A tyrosine on one helix of a diguanylate cyclase from Thalassotalea marina lies at the heart of this binding site. The site also takes in a cluster of acidic side chains and a stretch of aromatic and basic residues near the end of the chain.

Target sequence: MTGLPNRKALFKRLEKQRADAITILYCDLDKFKAANDQHGHVIGDKLLKQFATNLQQKFGIENSYRLGGDEFIALYHLQFNENELITLRQELAMGLSEFKVGVSFGHHQLLPDETPDHGLHEADIMMYRDKTTREEQTIRAFPKKYRKVPREDST

Starting minibinder, 89 residues: GEERKKEYIKTIKDAKKIAERRLKLLNEDPKKNYEEAMKLGVIMADRAGIVYDIAKENPSDKEIQEAAFQFFYVVHRSEKALDNYLMSQ

A model of the two together, with the target as the first chain:
């Protein structure tokens, strides 16, 4: 559907790249489920294809992967400074804002003795902190959908 | 107090076990385990409200904040596993 290689291909690549300093970028589309639910599968697929295009245009097809759903990986060697990360978010979000979909990501440089699973977990954790921190600036630090609705004295 | 903090931490960790069980079921066989995972989802959502309130009421307590973060991360992974299964149908 997106044309990107899958999780199996990613793991095969990461096992061969252990000697090189490679960084994992773990990406997640903000509010993708809501957009998919509101606008249907055709629009949802369009958003996934658009993000896949943005990712491979930035990092190349050989460095871009889709893990499933709205989760994607890019691999790269050069580090981004803070300003470059701001620009990267804008580039990766290109064409998504029409449906109020954004991008959260985390990065983790794979250590020589680190398993691919652990490296992916570290990048995912950073991505999740990125997602919750940005929501904190406009809402509470944790997802509001789990907030109990106030009713008299019951909450 | 220290007793109330211990109670909060235990509550958060017990809630996390529910989310971990749901995630495990969805990772192992989401089709076979679907009904059980959805039942755990209802419980998990109820516990998430409680954990959210504990975290909101203790914003400067690093131990409570870390426990709540770890709980919500597992909730997030559990929801992703379900969403990925449903999208594959």
């Amino acid at each position: 559907m997106t044309g990107l290689p899958n999780r199996k291909a990613l793991f095969k690549r990461l096992e061969k790249q252990r000697a090189d300093a490679i960084t994992i970028l773990y990406c997640d589309l903000d509010k993708f489920k809501a957009a998919n639910d509101q606008h249907g599968h055709v629009i949802g697929d369009k958003l996934l294809k658009q993000f896949a295009t943005n990712l491979q245009q930035k990092f190349g097809i050989e460095n871009s992967y889709r893990l499933g759903g709205d989760e994607f990986i890019a691999l790269y060697h050069l580090q981004f400074n803070e300003n470059e990360l701001i620009t990267l978010r804008q580039e990766l979000a290109m064409g998504l804002s029409e449906f109020k979909v954004g991008v959260s990501f985390g990065h983790h440089q794979l250590l020589p003795d680190e398993t691919p699973d652990h490296g992916l977990h570290e990048a995912d954790i950073m991505m999740y902190r990125d997602k919750t921190t940005r929501e904190e600036q406009t809402i509470r630090a944790f997802p509001k959908k789990y907030r109990k609705v106030p009713r008299e004295d019951s909450t | 107090g220290e007793e109330r903090k211990k109670e909060y931490i235990k509550t958060i960790k017990d809630a996390k076990k529910i989310a971990e069980r749901r995630l495990k079921l969805l990772n192992e066989d989401p089709k076979k385990n679907y009904e059980e995972a959805m039942k755990l989802g209802v419980i998990m959502a109820d516990r998430a409200g409680i954990v959210y309130d504990i975290a909101k009421e203790n914003p400067s307590d690093k131990e409570i904040q870390e426990a709540a973060f770890q709980f919500f991360y597992v909730v997030h992974r559990s929801e992703k596993a379900l969403d990925n299964y449903l999208m594959s149908q």

All structures here are computed, and every outcome is a prediction drawn from a modeled interface, not a measurement.

That tyrosine is the target's Tyr128. The binder's helix 3 runs past it to the target's acidic Asp28, Asp70, Glu71 and Asp124, while helix 2 faces target Phe142 and Tyr146. Each design adds mutations to the current lead, the best binder so far.

## Design 1: positions 50, 73 and 84

The mutations are isoleucine 50 to tryptophan, tyrosine 73 to methionine and asparagine 84 to leucine. Binder Tyr73 hydrogen-bonds to target His121 and Asp124 and rests against Ile125 and Tyr128. Asn84 bonds to the backbone of target Gly69, and Ile50 grazes target Lys148.

Predicted affinity is far lower, and no reliable complex emerges. Losing the tyrosine's ring and hydroxyl is a plausible cause, though the other mutations may contribute.

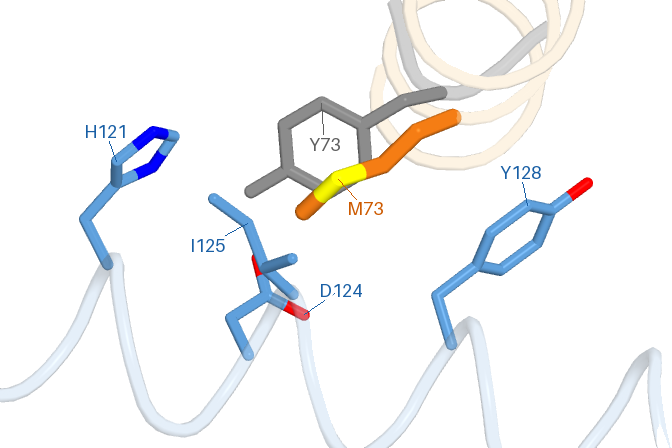
Tyrosine 73 to methionine, with the old side chain gray, the new one orange, and target His121, Asp124, Ile125 and Tyr128 blue. In every panel, a dashed line is a polar contact in that particular model; the description keeps to bonds found in a majority of the models.

## Design 2: positions 55, 66, 72 and 73

This design changes alanine 55 to serine, glutamate 66 to leucine, phenylalanine 72 to isoleucine and tyrosine 73 to asparagine. Ala55 and Phe72 touch target Phe142, Glu66 pairs with target Arg129, and both aromatic residues meet target Tyr128.

It is predicted to bind much more weakly. Its placement is uncertain, perhaps because neighboring rings vanish together from the middle of the interface.

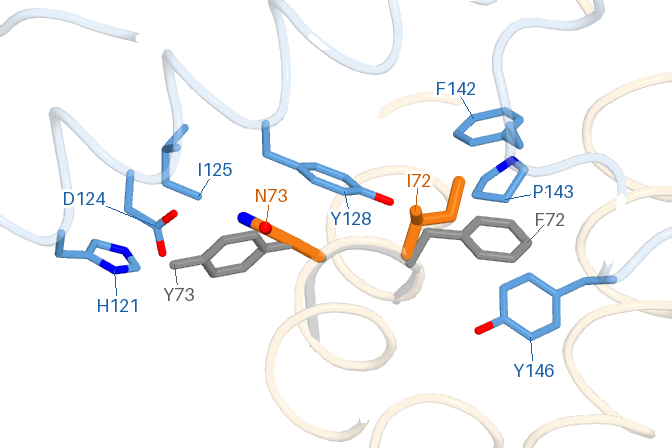
Phenylalanine 72 to isoleucine and tyrosine 73 to asparagine, overlaid on the earlier pose near target Asp124, Tyr128 and Phe142.

## Design 3: positions 52, 68, 77 and 79

Next come tyrosine 52 to aspartate, alanine 68 to glycine, arginine 77 to tyrosine and glutamate 79 to aspartate. Tyr52 and Ala68 lie against target Phe142, Arg77 forms salt bridges with target Glu71 and Asp124, and Glu79 skims target Lys145 and Tyr146.

Predicted binding is sharply reduced, with no dependable structure to inspect. Removing a positive charge from the acidic cluster may be part of the cost.

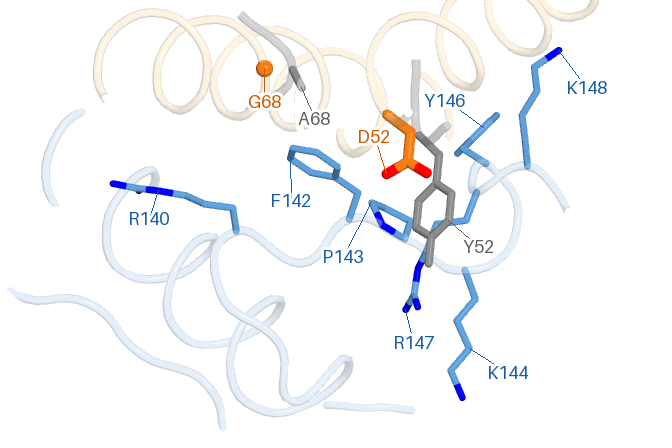
Tyrosine 52 to aspartate and alanine 68 to glycine, with target Arg140, Phe142 and Arg147.

## Design 4: positions 11, 42, 52 and 84

Here the mutations are threonine 11 to isoleucine, valine 42 to aspartate, tyrosine 52 to glutamine and asparagine 84 to tyrosine. The first two sites make no lasting contact. Tyr52 leans on target Arg140, Phe142 and Arg147, and Asn84 bonds to target Gly69.

Predicted affinity increases, making this the current lead. The binder shifts: Tyr84 settles against target Gly68, Gln52 makes only glancing contact, and Asp46 loses its salt bridge to target Lys148. The new ring may help by covering the exposed backbone of a glycine loop.

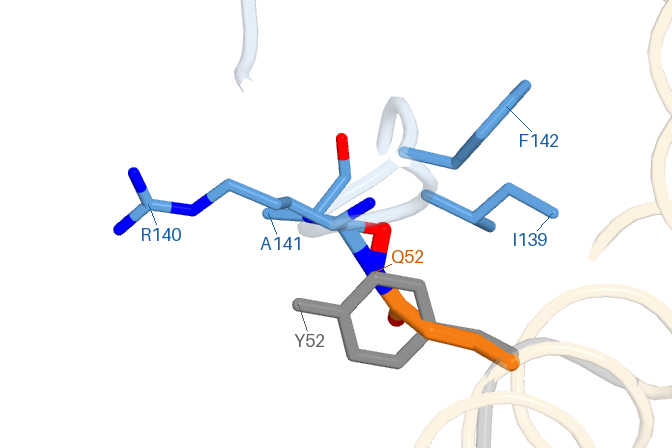
Tyrosine 52 to glutamine near target Ile139, Arg140 and Phe142, with the old binder overlaid on the new pose.

## Design 5: positions 34, 65 and 84

Tyrosine 34 to leucine and glutamine 65 to asparagine, both off the interface, accompany tyrosine 84 to aspartate, which replaces the ring beside target Gly68.

Predicted affinity is lower. The binder moves, and its Asp84 sits close to target Glu71, so repulsion between like charges is a likely reason.

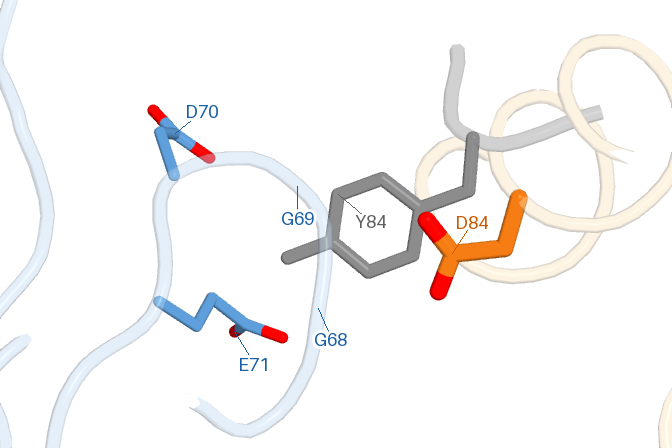
Tyrosine 84 to aspartate beside target Gly68, Gly69, Asp70 and Glu71.

## Design 6: positions 69, 73 and 87

Helix 3 receives phenylalanine 69 to valine, tyrosine 73 to isoleucine and methionine 87 to leucine. Both rings cover target Ile125 and Tyr128, while Met87 brushes target Gly69.

The set is predicted to diminish binding greatly, and no trustworthy pose results. Short, branched side chains probably cannot span the surface that the rings cover.

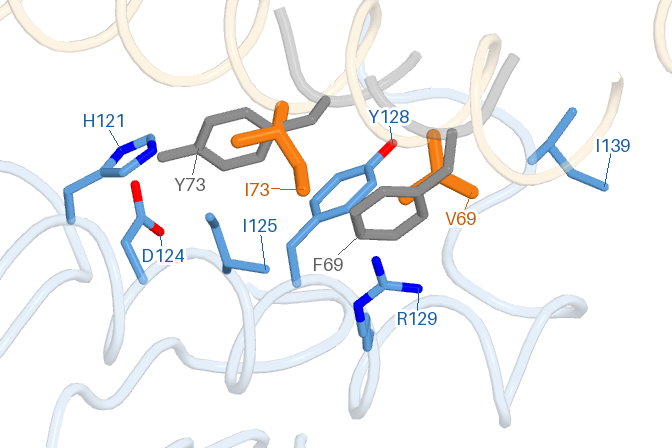
Tyrosine 73 to isoleucine and phenylalanine 69 to valine, with target Asp124, Ile125, Tyr128 and Arg129.

## Design 7: positions 8, 60 and 87

This design combines tyrosine 8 to leucine, serine 60 to aspartate and methionine 87 to glutamate. Only Met87 reaches the target, lightly, at Gly69.

It is predicted to bind more tightly and becomes the current lead. The pose shifts, but Glu87 touches just as lightly, so the mutated residues' contacts do not explain the gain.

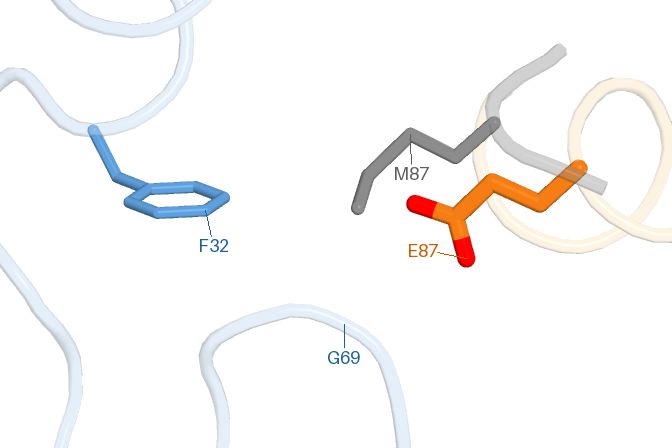
Methionine 87 to glutamate near target Phe32 and Gly69.

## Design 8: positions 42, 66 and 69

The mutations are aspartate 42 to phenylalanine, glutamate 66 to tryptophan and phenylalanine 69 to tryptophan. Asp42 grazes target Lys145, Glu66 pairs with target Arg129, and Phe69 lies across target Ile125, Tyr128 and Arg129.

Predicted affinity decreases steeply. Phe42 reaches target Tyr146 and Trp69 keeps the same partners, but the salt bridge is gone and the binder shifts. Added bulk apparently makes a poor trade for the charge pair.

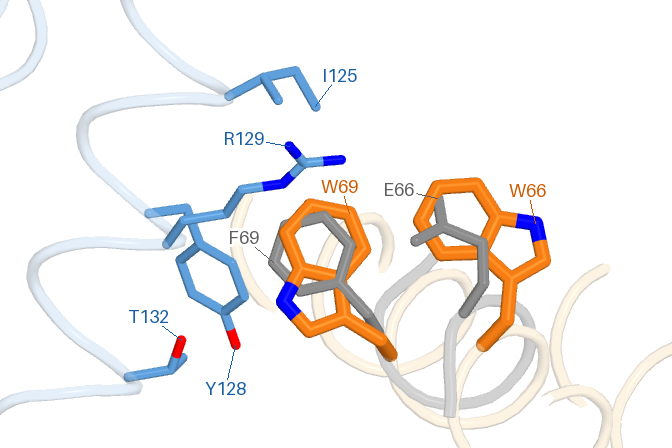
Phenylalanine 69 to tryptophan and glutamate 66 to tryptophan, with target Ile125, Tyr128 and Arg129.

## Design 9: positions 42, 48, 69 and 84

Aspartate 42 to glutamate and alanine 48 to serine alter sites with little or no contact. Phenylalanine 69 to leucine replaces a ring on target Ile125, and tyrosine 84 to phenylalanine changes a residue that now hydrogen-bonds to target Glu71 and the Gly68 backbone.

Predicted binding is greatly reduced. Leu69 misses target Ile125, Phe84 loses steady contact, and binder Asp83 parts from target Lys33. The missing hydroxyl may have been anchoring this end of the helix.

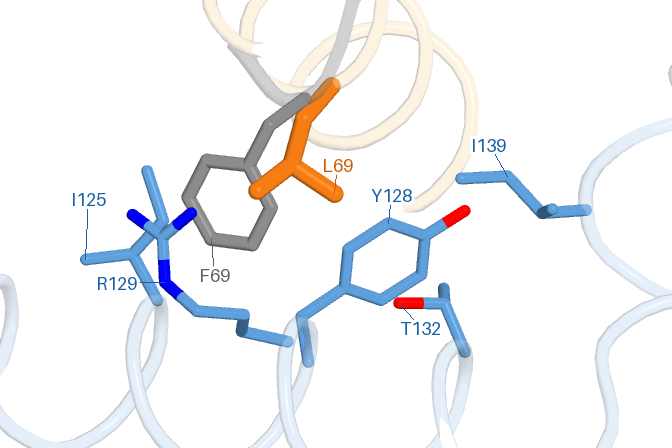
Phenylalanine 69 to leucine beside target Ile125, Tyr128 and Arg129.

## Design 10: positions 45, 46 and 49

Helix 2 receives alanine 45 to tyrosine, aspartate 46 to glutamate and glycine 49 to tyrosine. Ala45 touches target Phe142, and the others have no steady partner.

Predicted affinity is higher, and this becomes the current lead. Tyr45 lies against target Phe142, Pro143 and Tyr146. Tyr49 meets target Phe142, Arg147 and Lys148 and hydrogen-bonds to the backbone of Tyr146 and Lys148. In the shifted pose, binder Asp42 also bonds to target Tyr146. Glu46 stays unengaged, so the gain probably comes from rings filling space that alanine and glycine leave open.

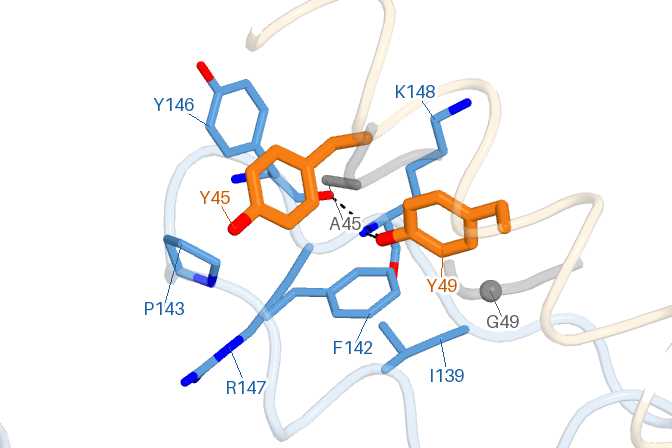
Alanine 45 to tyrosine and glycine 49 to tyrosine, with target Phe142, Pro143, Tyr146, Arg147 and Lys148.

## Design 11: positions 48, 72 and 76

Next are alanine 48 to leucine, phenylalanine 72 to tryptophan and histidine 76 to leucine. Ala48 and Phe72 contact target Phe142, and His76 rests on target Tyr128.

This design is predicted to bind far more weakly. Trp72 moves to target Ile139, and binder Asp42 and Tyr49 lose their hydrogen bonds to target Tyr146. Crowding around target Phe142 may be displacing helix 2.

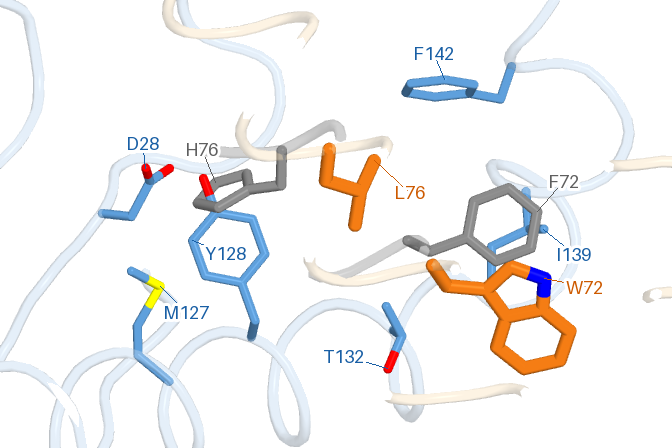
Phenylalanine 72 to tryptophan and histidine 76 to leucine, with target Tyr128, Ile139 and Phe142.

## Design 12: positions 46, 49, 56 and 66

The mutations are glutamate 46 to methionine, tyrosine 49 to glutamate, lysine 56 to glutamate and glutamate 66 to methionine. Tyr49 reaches from target Phe142 to Lys148, Glu66 pairs with target Arg129, and the others are free.

Predicted affinity is much lower. Glu56 gains a salt bridge to target Arg140, but Glu49 and Met66 hardly reach the target. The new charge pair seems unable to repay those losses.

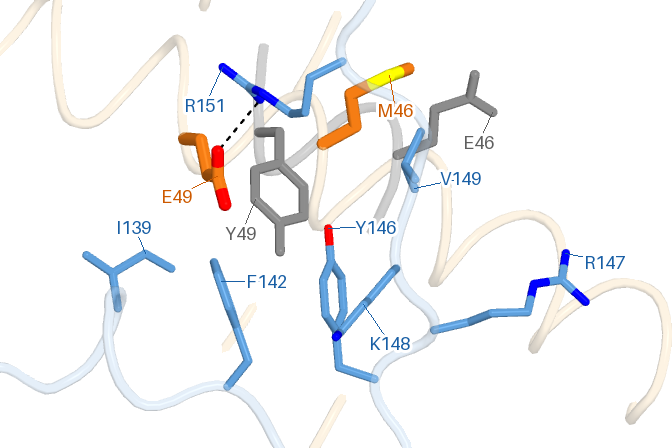
Tyrosine 49 to glutamate and glutamate 46 to methionine, near target Phe142, Tyr146, Arg147 and Lys148.

## Design 13: positions 38, 56 and 73

Methionine 38 to leucine and lysine 56 to arginine affect residues with faint or no contact. Tyrosine 73 to leucine replaces the hydrogen-bonding partner of target His121 and Asp124.

Predicted affinity decreases sharply. Leu73 retains only target Tyr128, while the other two stay peripheral. This suggests that position 73 needs tyrosine's reach and polar tip as well as hydrophobic surface.

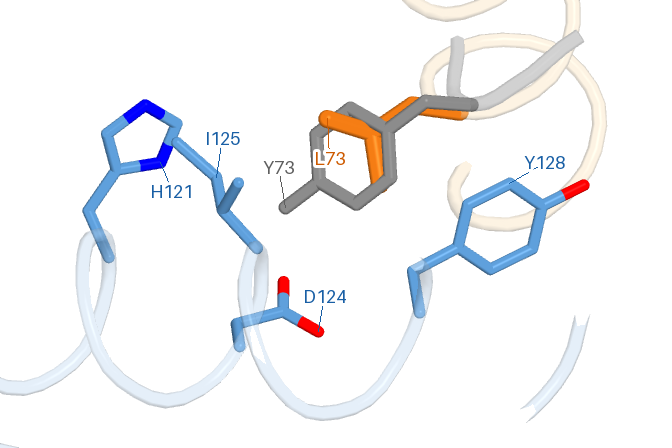
Tyrosine 73 to leucine among target His121, Asp124, Ile125 and Tyr128.

## Design 14: positions 48, 52 and 80

This design changes alanine 48 to valine, glutamine 52 to histidine and lysine 80 to arginine. Ala48 touches target Phe142, Gln52 touches target Ile139, and Lys80 bridges target Asp28 and Asp70.

The combination is predicted to diminish binding severely. Val48 keeps its partner and His52 turns to target Gln137. Arg80 switches to target Glu71 and Asp124, while binder Arg77 loses its bridge to Glu71. The arginines may be competing for the same acids.

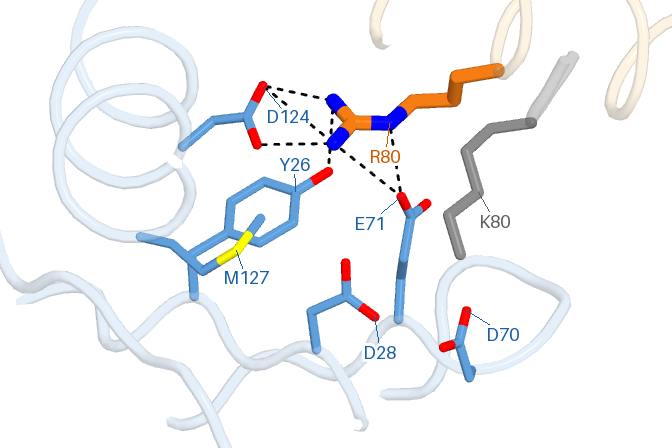
Lysine 80 to arginine, with target Tyr26, Asp28, Asp70, Glu71 and Asp124.

## Design 15: positions 45, 66, 77 and 80

Tyrosine 45 to asparagine replaces a ring on target Phe142, Pro143 and Tyr146. Glutamate 66 to leucine, arginine 77 to alanine and lysine 80 to leucine change the partners of target Arg129 and the acidic cluster.

Predicted binding is drastically reduced, and the binder finds no convincing position. Covering target charges without countercharges is probably costly, as may be losing the ring.

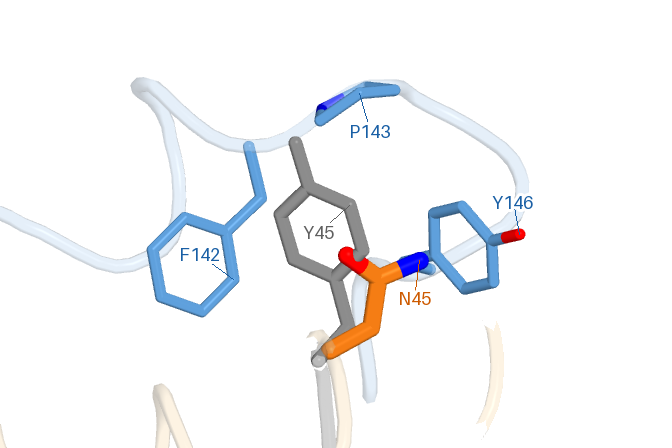
Tyrosine 45 to asparagine, overlaid on the earlier pose beside target Phe142, Pro143 and Tyr146.

## Design 16: positions 48, 49 and 73

Here the mutations are alanine 48 to glycine, tyrosine 49 to tryptophan and tyrosine 73 to glutamine. Ala48 and Tyr49 contact target Phe142, and Tyr73 bonds to target His121 and Asp124.

Predicted affinity is far lower. Gln73 keeps target Asp124 and Tyr128 but loses His121 and Ile125. Trp49 makes no backbone hydrogen bonds, and Gly48 scarcely reaches the target. Each replacement seems to do only part of the old job.

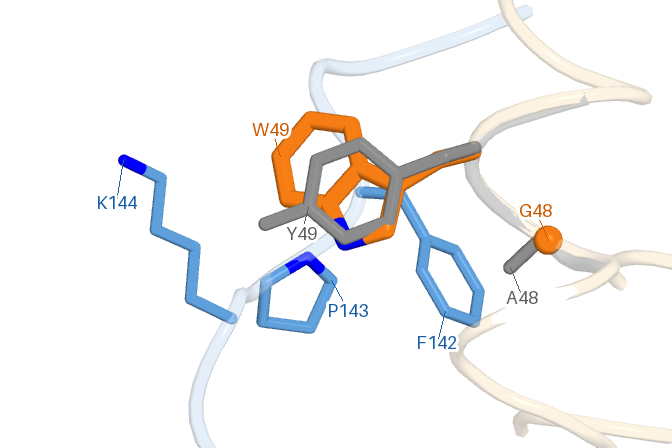
Tyrosine 49 to tryptophan and alanine 48 to glycine near target Phe142, with the old binder overlaid on the new pose.

## Design 17: positions 12, 48, 59 and 84

Isoleucine 12 to valine and proline 59 to lysine lie off the interface. They join alanine 48 to valine, beside target Phe142, and tyrosine 84 to arginine, beside target Gly68 and Glu71.

The result is predicted to bind much more weakly. Arg84 pairs with target Glu71, but Val48 loses contact, and binder Asp42 and Tyr49 lose their hydrogen bonds. A loosened helix 2 may outweigh the new salt bridge.

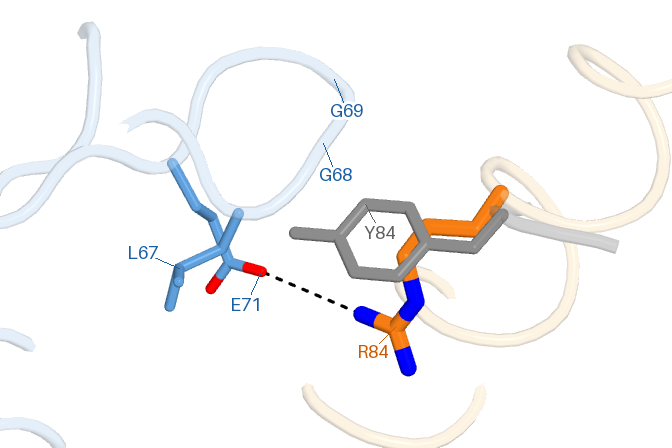
Tyrosine 84 to arginine beside target Gly68, Gly69 and Glu71.

## Design 18: positions 45, 48, 49 and 84

The mutations are tyrosine 45 to phenylalanine, alanine 48 to leucine, tyrosine 49 to aspartate and tyrosine 84 to aspartate. The first three sites surround target Phe142, and Tyr84 bonds to target Gly68 and Glu71.

Predicted affinity decreases greatly. Phe45 and Leu48 touch only target Phe142, and neither aspartate makes firm contact. The interface probably suffers at both ends.

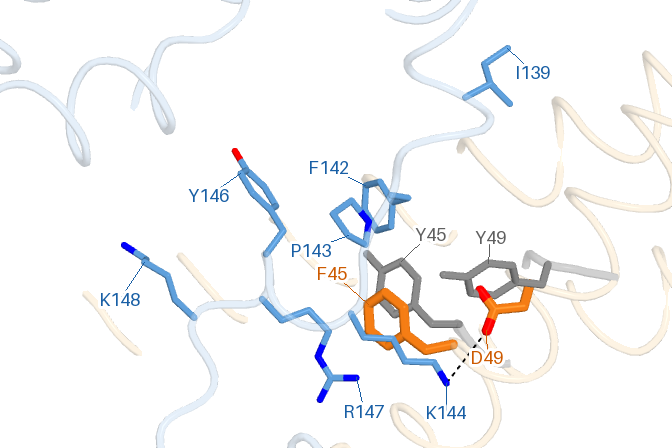
Tyrosine 45 to phenylalanine and tyrosine 49 to aspartate, with target Phe142, Lys144 and Tyr146.

## What the predictions favor

Design 10, which carries forward the mutations of designs 4 and 7, is the best overall, with far higher predicted affinity than the start.

Final sequence: GEERKKELIKIIKDAKKIAERRLKLLNEDPKKNYEEAMKLGDIMYERAYIVQDIAKENPDDKEIQEAAFQFFYVVHRSEKALDYYLESQ

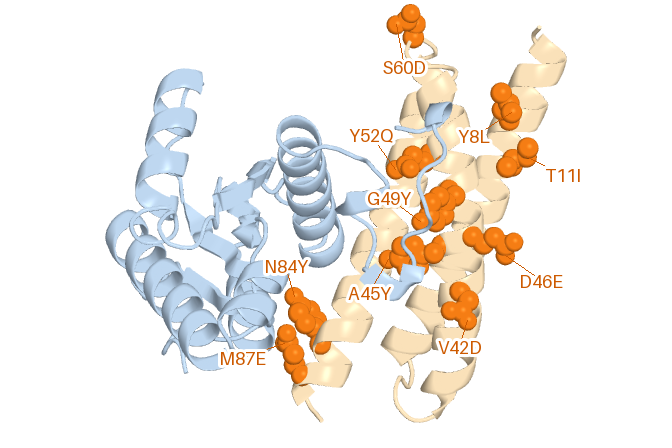
The final complex, with the target pale blue, the binder pale orange and side chains that differ from the start as orange spheres.

On binder helix 3, the predictions favor rings around target Tyr128: Phe69, Phe72, Tyr73 and His76. Tyr73 combines packing with hydrogen bonds to target His121 and Asp124, and every design that replaces it has far lower predicted affinity. Complementary charges flank this core, with Glu66 facing target Arg129, Arg77 and Lys80 facing the acidic cluster, and Asp83 facing target Lys33. Binder Tyr84 adds a ring and hydroxyl at target Gly68 and Glu71.

On helix 2, the favored arrangement is tyrosines at 45 and 49 against the target stretch from Phe142 to Lys148, a small alanine at 48 between them, and Asp42 bonding to target Tyr146.

Because mutations come in groups, these preferences are inferences. Together they argue against trimming the interface rings, enlarging residues 48, 69 or 72, removing salt bridges, or placing an acid at 84. Even lysine to arginine at 80 deserves caution, since the same charge can find different partners.